# Reshaping a nanobody against a WXG100 protein

The target is a WXG100 family type VII secretion target from Amycolatopsis.

Target sequence: MDASPDGGTEAAATTFAARAQEATRNLYRQASGLDGGGGLGSAAEVSEVLASLRLLTENVGRSLPELGAWLERRMCAGDLPQREFDAITRSVFDAASALARAQNLTMQLSQELGAAEVASRELMA

Starting nanobody: QVQLVESGGGSVQAGGSLRLSCAASGTTLSEALVGWFRQAPGKEREGVAALYARDGKPYYADSVKGRFTVSLDNAKNTVYLQMNSLKPEDTALYYCAALGYERISESSSQYNAYWGQGTQVTVSA

A model of the two together, with the target as the first chain:
């Protein structure tokens, strides 16, 4: 009998985050030549990697507010135990503050990766 | 640009009362999760009270429950902390924070976290 009744939503957020971590680790291995990586072969390849990293960074930045919203909903769901109030409140506000700063940094990073991509295209001439 | 400004601190004898204010500009508190925090010298910051402004549901640390009341004045865009029956152990720097999720476009959101500078409360025996 089938033991998978979950309706096809097994690719949870943690799974996607882990895949992104592994993919970027493999990018490092490939680019550096470590662990059997082939290195980068052309200025065109460098430009394409930079373009993809810029888009990846933008997607990271889009995800961060949703994590912050989840933390806010945990506070606002209304079943906060009194004796856990201080720890949960500190954690929510501190984590949310860090997420807000992180989102701002991903916007700056995306801009710099875009600038690097543009500059790298001049090497292709 | 968003600011949170605390006021209403001061010195009071044990058993007295103070009302702290957290006035917001550049953002609206009516949909925010607002928290009051305090930190005494040499101690970790601790949560005191929180209010989810949309539904008016307050939360309190056990150490202040029954003595402190958090409330919102939407017209003044200000959250209050009414502190009654003050004790010397309530002596601390009190400050507020506000969290908010904002949808920027159909595919983009911003998570915001703002912190005030604080107002000193001193309770003498």
């Amino acid at each position: 009998m089938d033991a998978s009744p979950d309706g096809g939503t097994e690719a949870a957020a943690t799974t996607f985050a882990a895949r992104a971590q592994e993919a970027t680790r493999n990018l490092y291995r490939q680019a550096s030549g470590l662990d059997g990586g082939g290195g980068l072969g052309s200025a065109a390849e460098v430009s394409e990697v930079l373009a993809s990293l810029r888009l990846l960074t933008e997607n990271v930045g889009r995800s961060l507010p949703e994590l912050g919203a989840w933390l806010e909903r945990r506070m606002c769901a209304g079943d906060l135990p009194q004796r856990e109030f201080d720890a949960i409140t500190r954690s929510v506000f501190d984590a949310a503050s860090a997420l807000a700063r992180a989102q701002n940094l991903t916007m700056q990073l995306s801009q710099e990766l875009g600038a690097a991509e543009v500059a790298s295209r001049e090497l292709m001439a | 640009q968003v600011q949170l400004v605390e006021s209403g601190g001061g010195s009071v004898q044990a058993g007295g009362s103070l009302r702290l204010s957290c006035a917001a500009s550049g953002t609206t508190l009516s949909e925010a999760l607002v928290g009051w925090f305090r930190q005494a010298p040499g101690k970790e910051r601790e949560g005191v009270a929180a209010l989810y402004a949309r539904d008016g549901k307050p939360y309190y640390a056990d150490s202040v429950k029954g003595r402190f009341t958090v409330s919102l004045d939407n017209a003044k865009n200000t959250v209050y902390l009414q502190m009654n029956s003050l004790k010397p152990e309530d002596t601390a720097l009190y400050y507020c924070a506000a969290l908010g999720y904002e949808r920027i476009s159909e595919s983009s959101s911003q998570y915001n976290a703002y912190w005030g500078q604080g107002t000193q409360v001193t309770v003498s025996a």

The nanobody lies against the target's helices. Its Leu33, Phe37, Ala97, Leu99 and Trp115 surround target Phe93, its CDR2 loop meets target Cys76 and Phe85, and its CDR3 loop spans target Pro65 and Gln103. Numbering is sequential along each chain, not an antibody scheme.

All structures and binding effects here are computed, not measured. Each step modifies the template, meaning the best design so far, and only improvements carry forward.

## Step 1

The substitutions are p.Ala50Val, p.Leu99Asp, p.Tyr101Ser and p.Tyr111Pro. Ala50 makes little contact, Leu99 rests on target Phe93 and Ala96, and both tyrosines hydrogen-bond to target glutamates. Against the template, predicted affinity falls sharply. No reliable pose emerges; burying a charge or constraining the loop with proline could be responsible.

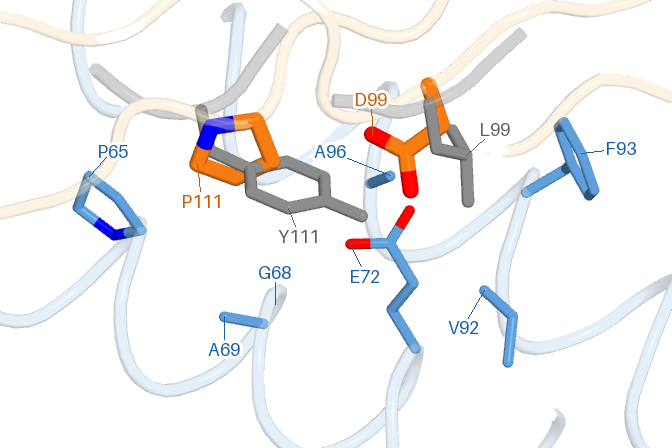
Binder p.Tyr111Pro and p.Leu99Asp, old side chains gray and new orange, near target Pro65, Glu72 and Phe93 in blue. These views use one predicted model apiece and draw its polar contacts as dashes; the description keeps to bonds found in a majority of the models.

## Step 2

Here p.Val34Gly and p.Gln110Asn alter marginal contacts, while p.Tyr101Glu and p.Tyr111Leu replace the rings on target Pro65. This variant is dropped, with far worse predicted binding. Its placement is uncertain, though Glu101 might repel target Glu66.

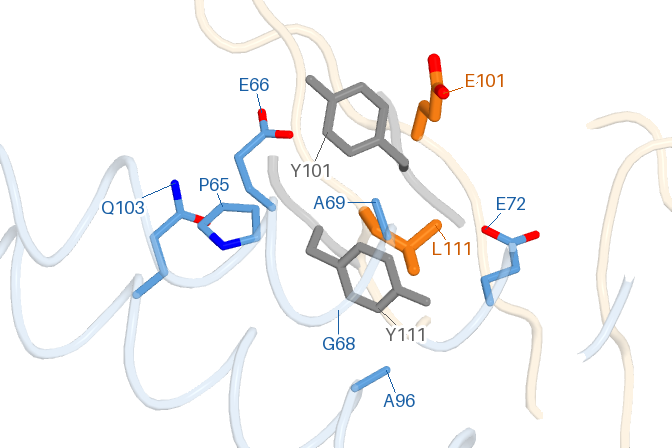
Binder p.Tyr111Leu and p.Tyr101Glu near target Pro65, Glu66 and Glu72.

## Step 3

Gln110 grazes target Pro65 and Gln103, and Ala113 sits against target Ser97. Given p.Gln110Trp and p.Ala113Gln, the variant is expected to fall far short of the template. No dependable complex is modelled; either larger side chain may lack room.

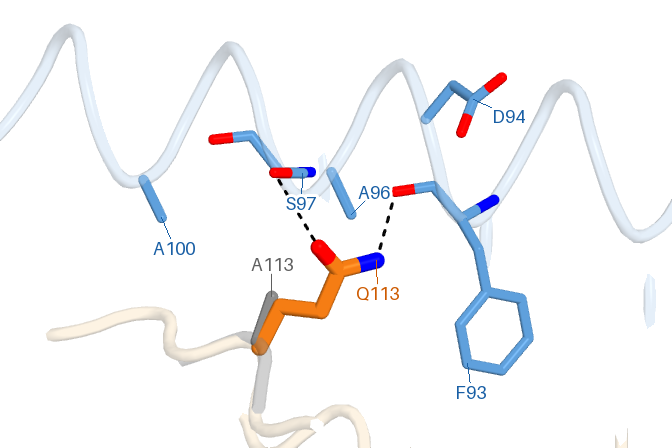
Binder p.Ala113Gln near target Ala96 and Ser97.

## Step 4

The pair p.Leu99Ile and p.Tyr101Ile replaces the leucine on target Phe93 and the tyrosine bonded to target Glu66. It leaves a stronger predicted binder, which becomes the template.

Ile99 keeps its neighbours and adds target Glu72. Ile101 gives up the hydrogen bond but still covers target Pro65 and Ala69, while binder Tyr111 gains a bond to target Gly68's backbone. Compact, branched side chains may seat the loop better, though neither substitution is tested alone.

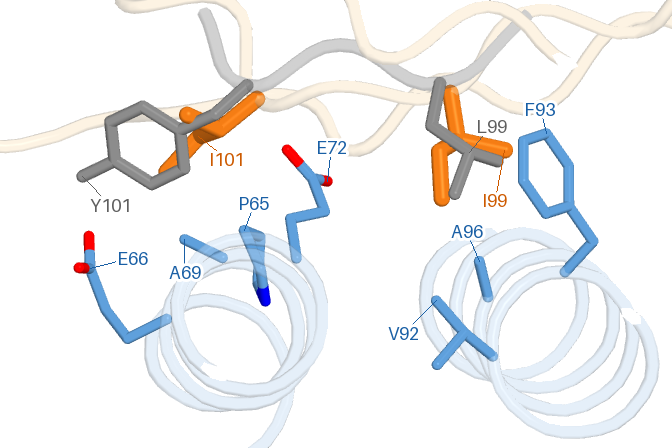
Binder p.Tyr101Ile and p.Leu99Ile near target Pro65, Ala69 and Phe93.

## Step 5

Next, p.Ala97Ile and p.Ile101Lys change residues lying on target Phe93 and Pro65, respectively. The predicted call is no real difference. Lys101 forms a salt bridge with target Glu66, perhaps offset by binder Trp115 losing its hold on target Phe93 and Ser97.

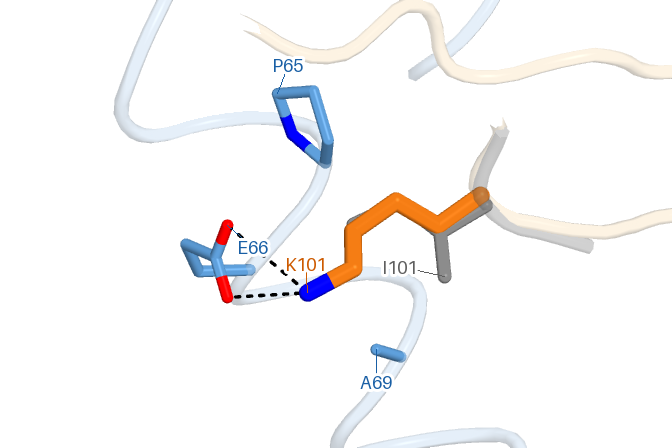
Binder p.Ile101Lys near target Pro65, Glu66 and Ala69.

## Step 6

With p.Tyr59Met comes p.Arg103Met. Tyr59 bonds to target Cys76's backbone and leans on target Phe85; Arg103 skims target Glu66. Predicted affinity stays near baseline. Met103 has no lasting contact, while Met59 nestles among target Met75, Cys76 and Phe85, so nonpolar packing may compensate for the lost bond.

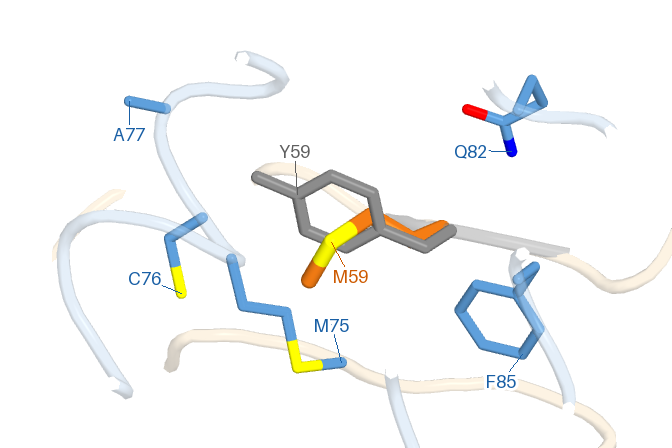
Binder p.Tyr59Met near target Met75, Cys76 and Phe85.

## Step 7

This step combines p.Leu33Ile, p.Tyr59Val, p.Ser109Thr and p.Gln110Gly. Leu33 touches target Phe93, Tyr59 bonds to target Cys76, and the other two bond to target Gln103. Predicted to bind far worse, the variant is discarded. Ile33 keeps its contacts, but Val59 loses target Cys76, Thr109 loses target Pro65 and Gly110 forms no bond. These losses plausibly add up.

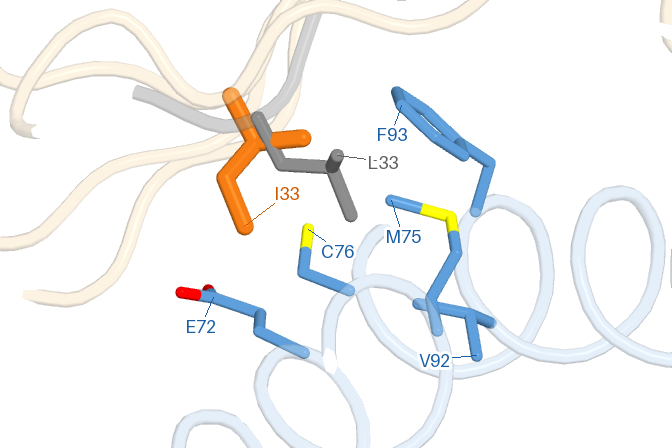
Binder p.Leu33Ile near target Met75, Cys76 and Phe93.

## Step 8

Val34 brushes target Phe93, and Tyr52 lies on target Cys76. Given p.Val34Ile and p.Tyr52Lys, the variant is expected to surpass the template, and replaces it. Both positions keep the same contacts, which leaves the gain unexplained.

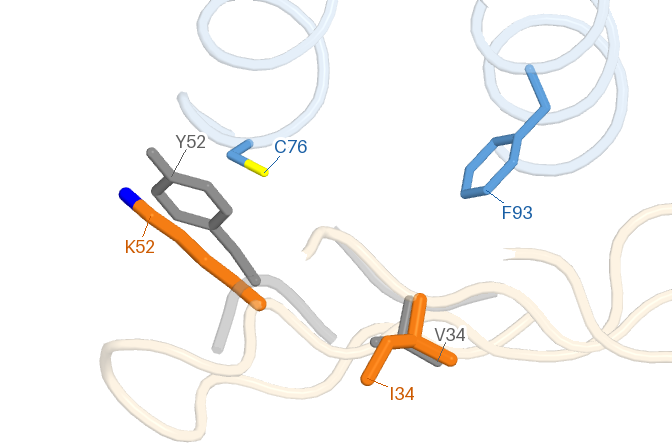
Binder p.Tyr52Lys and p.Val34Ile near target Cys76 and Phe93.

## Step 9

Ser107 bonds through its backbone to target Arg62, while Gln110 lightly touches the area around target Gln103. Introducing p.Ser107Thr and p.Gln110Arg leaves about as good a predicted binder. Both new residues make only glancing contact, suggesting that this backbone bond is dispensable.

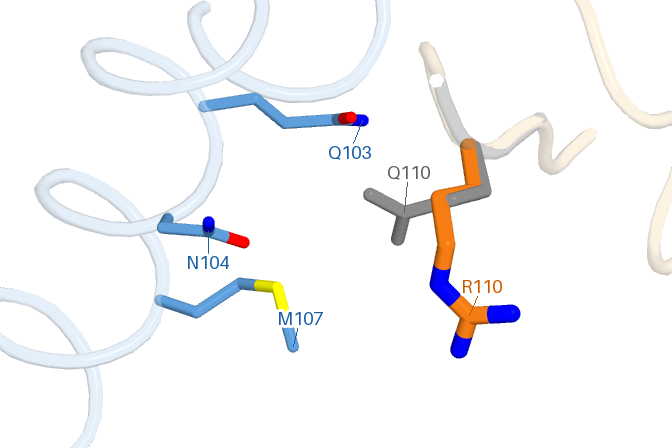
Binder p.Gln110Arg near target Gln103, Asn104 and Met107.

## Step 10

Now come p.Gly35Asp, p.Tyr59Ala, p.Ile99Val and p.Ser107Thr. Gly35 and Ile99 border target Phe93, Tyr59 covers target Phe85, and Ser107 bonds to target Arg62. The predicted call is far worse. No credible pose results; adding charge beside an aromatic ring while trimming nonpolar side chains may undermine the core.

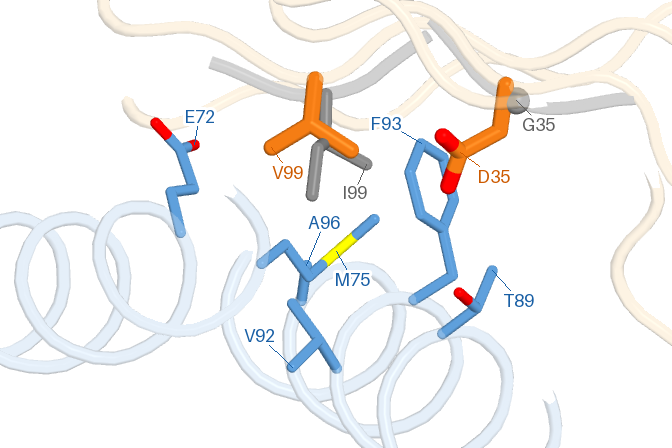
Binder p.Ile99Val and p.Gly35Asp near target Val92, Phe93 and Ala96.

## Step 11

Here p.Asp55Thr changes a residue with no stable target partner, and p.Ser109Arg one touching target Pro65 and Gln103. Relative to the template, predicted affinity falls. Arg109 pairs with target Glu66, but binder Arg103 loses its own salt bridge there, so the new pairing may be merely an exchange.

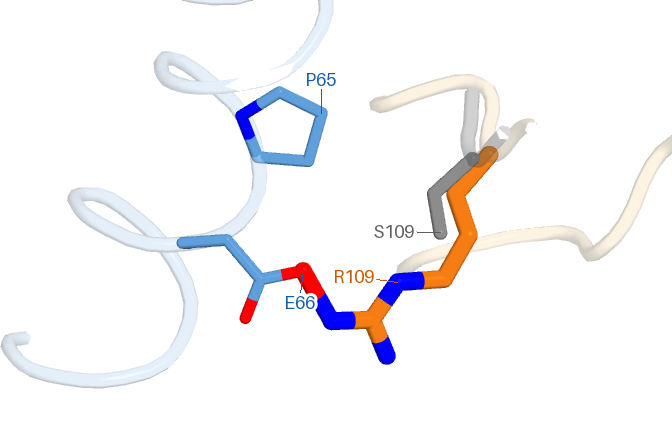
Binder p.Ser109Arg near target Pro65 and Glu66.

## Step 12

The substitutions p.Ala50Val, p.Ile99Leu, p.Ser109Tyr and p.Asn112Asp alter residues beside target Phe85, Phe93, Pro65 and Ala100, respectively. The variant is dropped for much weaker predicted binding. Val50 shifts to target Met75 and the others keep their partners. Binder Leu33, Ile101 and Arg103 lose contacts, however, hinting at a wider disturbance.

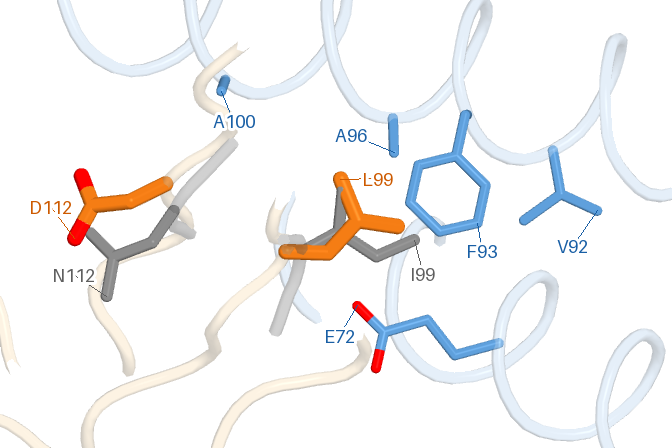
Binder p.Ile99Leu and p.Asn112Asp near target Phe93, Ala96 and Ala100.

## Step 13

Ile34 and Ile99 neighbour target Phe93, Tyr59 holds target Cys76, and Ile101 covers target Pro65 and Ala69. Given p.Ile34Val, p.Tyr59Gly, p.Ile99Gln and p.Ile101Arg, the variant is expected to fall short of the template. Arg101 bridges to target Glu66, but that probably cannot repay the missing ring at Gly59 and a polar Gln99 against target Phe93.

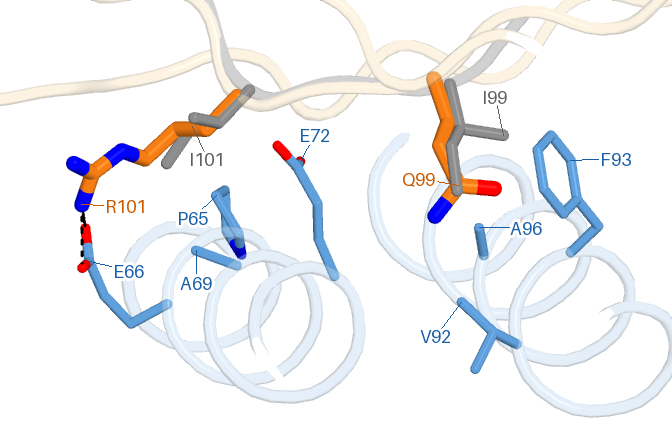
Binder p.Ile99Gln and p.Ile101Arg near target Glu66, Phe93 and Ala96.

## Step 14

Ser109 meets target Pro65 and Gln103, and Asn112 just reaches target Ala100. Together, p.Ser109Arg and p.Asn112Ser leave a much weaker predicted binder. Arg109 again takes target Glu66 from binder Arg103, and binder Ile101 leaves target Pro65. The contacts do not clearly explain so large a drop.

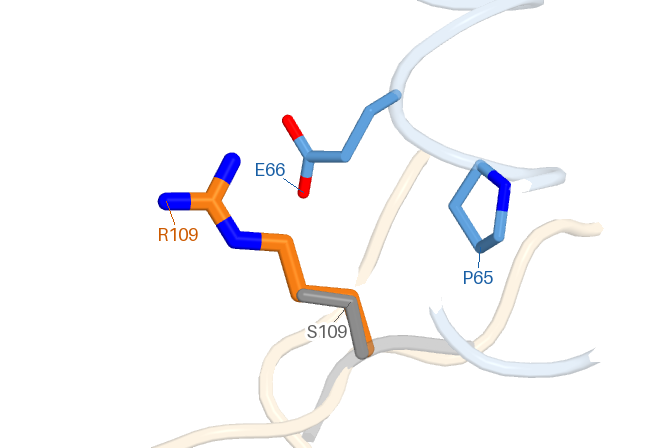
Binder p.Ser109Arg beside target Pro65 and Glu66.

## Step 15

Next, p.Ile99Gln and p.Ser107Asp replace the isoleucine on target Glu72, Phe93 and Ala96 and the serine bonded to target Arg62. The predicted call is far worse. Asp107 loses the bond, and binder Gln99 and Tyr111 no longer pack against target Glu72. As in step 13, an amide may suit this nonpolar patch poorly.

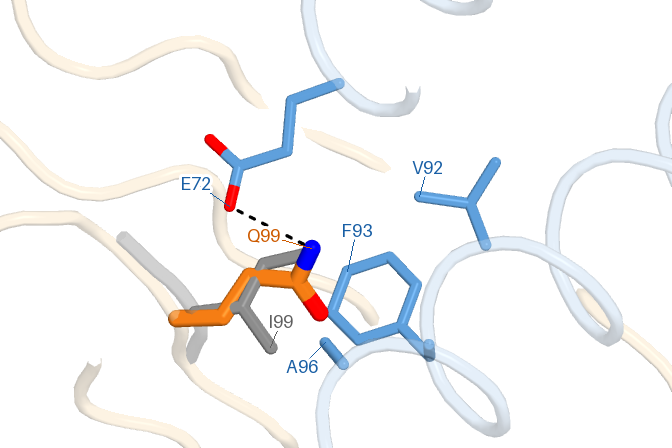
Binder p.Ile99Gln near target Glu72, Phe93 and Ala96.

## Step 16

This step combines p.Gly100Ile, p.Ser107Thr, p.Ser109Arg and p.Tyr111Ile. Gly100 skims target Glu72, the serines meet target Arg62 and Pro65, and Tyr111 packs broadly while bonding to target Gly68, Glu72 and Gln103. Predicted affinity rises above the template's, and all four carry forward.

Ile111 retains target Pro65, Ala96, Leu99 and Ala100, plus the backbone bond to target Gln103. Arg109 bridges to target Glu66 and now also lies on target Pro65, although near the like-charged target Arg73. Ile100 and Thr107 make little or no contact. Binder Lys52 gains a salt bridge to target Glu72, and binder Ser108 a bond to target Arg62.

Since Arg109 and the similarly nonpolar Leu111 appear in earlier losing variants, the benefit probably depends on the combination.

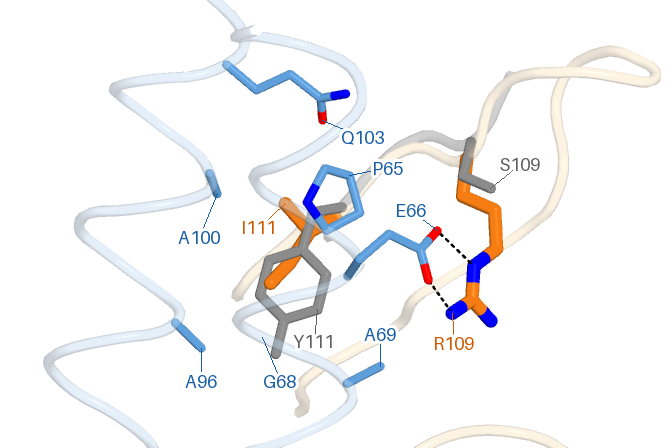
Binder p.Tyr111Ile and p.Ser109Arg near target Pro65, Glu66, Ala96 and Gln103.

## Step 17

Here p.Glu102Ser changes a residue without persistent target contact, and p.Gln110Arg one grazing target Gln103 and Asn104. The prediction is no clear gain or loss, so the template stands. Arg110 reaches target Met107, a peripheral contact that apparently adds little.

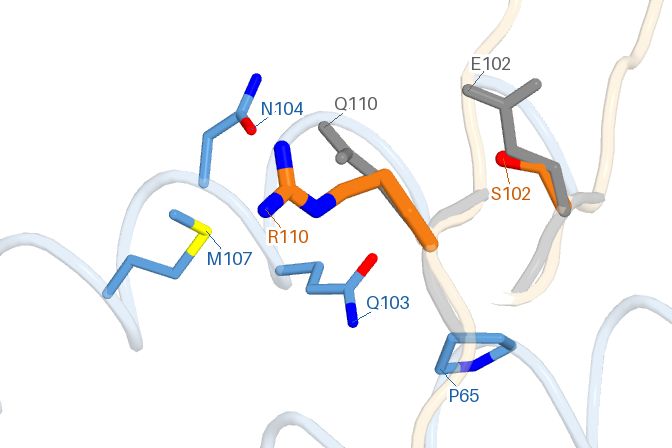
Binder p.Gln110Arg and p.Glu102Ser with target Gln103, Asn104 and Met107.

## What this target wants

The best design comes from step 16 and is predicted to bind far better than the start. It carries p.Val34Ile, p.Tyr52Lys, p.Leu99Ile, p.Gly100Ile, p.Tyr101Ile, p.Ser107Thr, p.Ser109Arg and p.Tyr111Ile.

Final nanobody: QVQLVESGGGSVQAGGSLRLSCAASGTTLSEALIGWFRQAPGKEREGVAALKARDGKPYYADSVKGRFTVSLDNAKNTVYLQMNSLKPEDTALYYCAAIIIERISETSRQINAYWGQGTQVTVSA

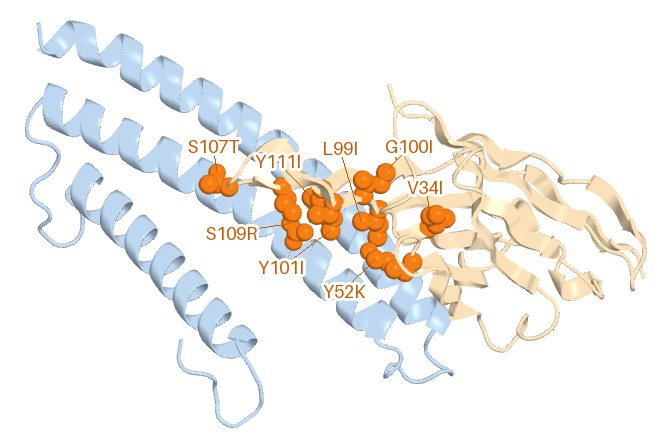
The final complex, target pale blue and binder pale orange, with side chains that differ from the start as orange spheres.

The predictions favor a nonpolar core, with binder Leu33, Phe37, Ala97, Ile99 and Trp115 around target Phe93, extended along the helices by binder Ile101 and Ile111. Binder position 59 does best with a substantial side chain, tyrosine or methionine, over target Cys76 and Phe85. Around this core, binder Arg45, Lys52 and Arg109 pair with target Asp94, Glu72 and Glu66, though adding a salt bridge does not reliably help.

The predictions disfavor variants that put polar or acidic residues beside target Phe93, shrink binder position 59 to valine or smaller, or enlarge binder positions 110 and 113 together. Because every step changes several residues, these preferences remain inferences from combinations.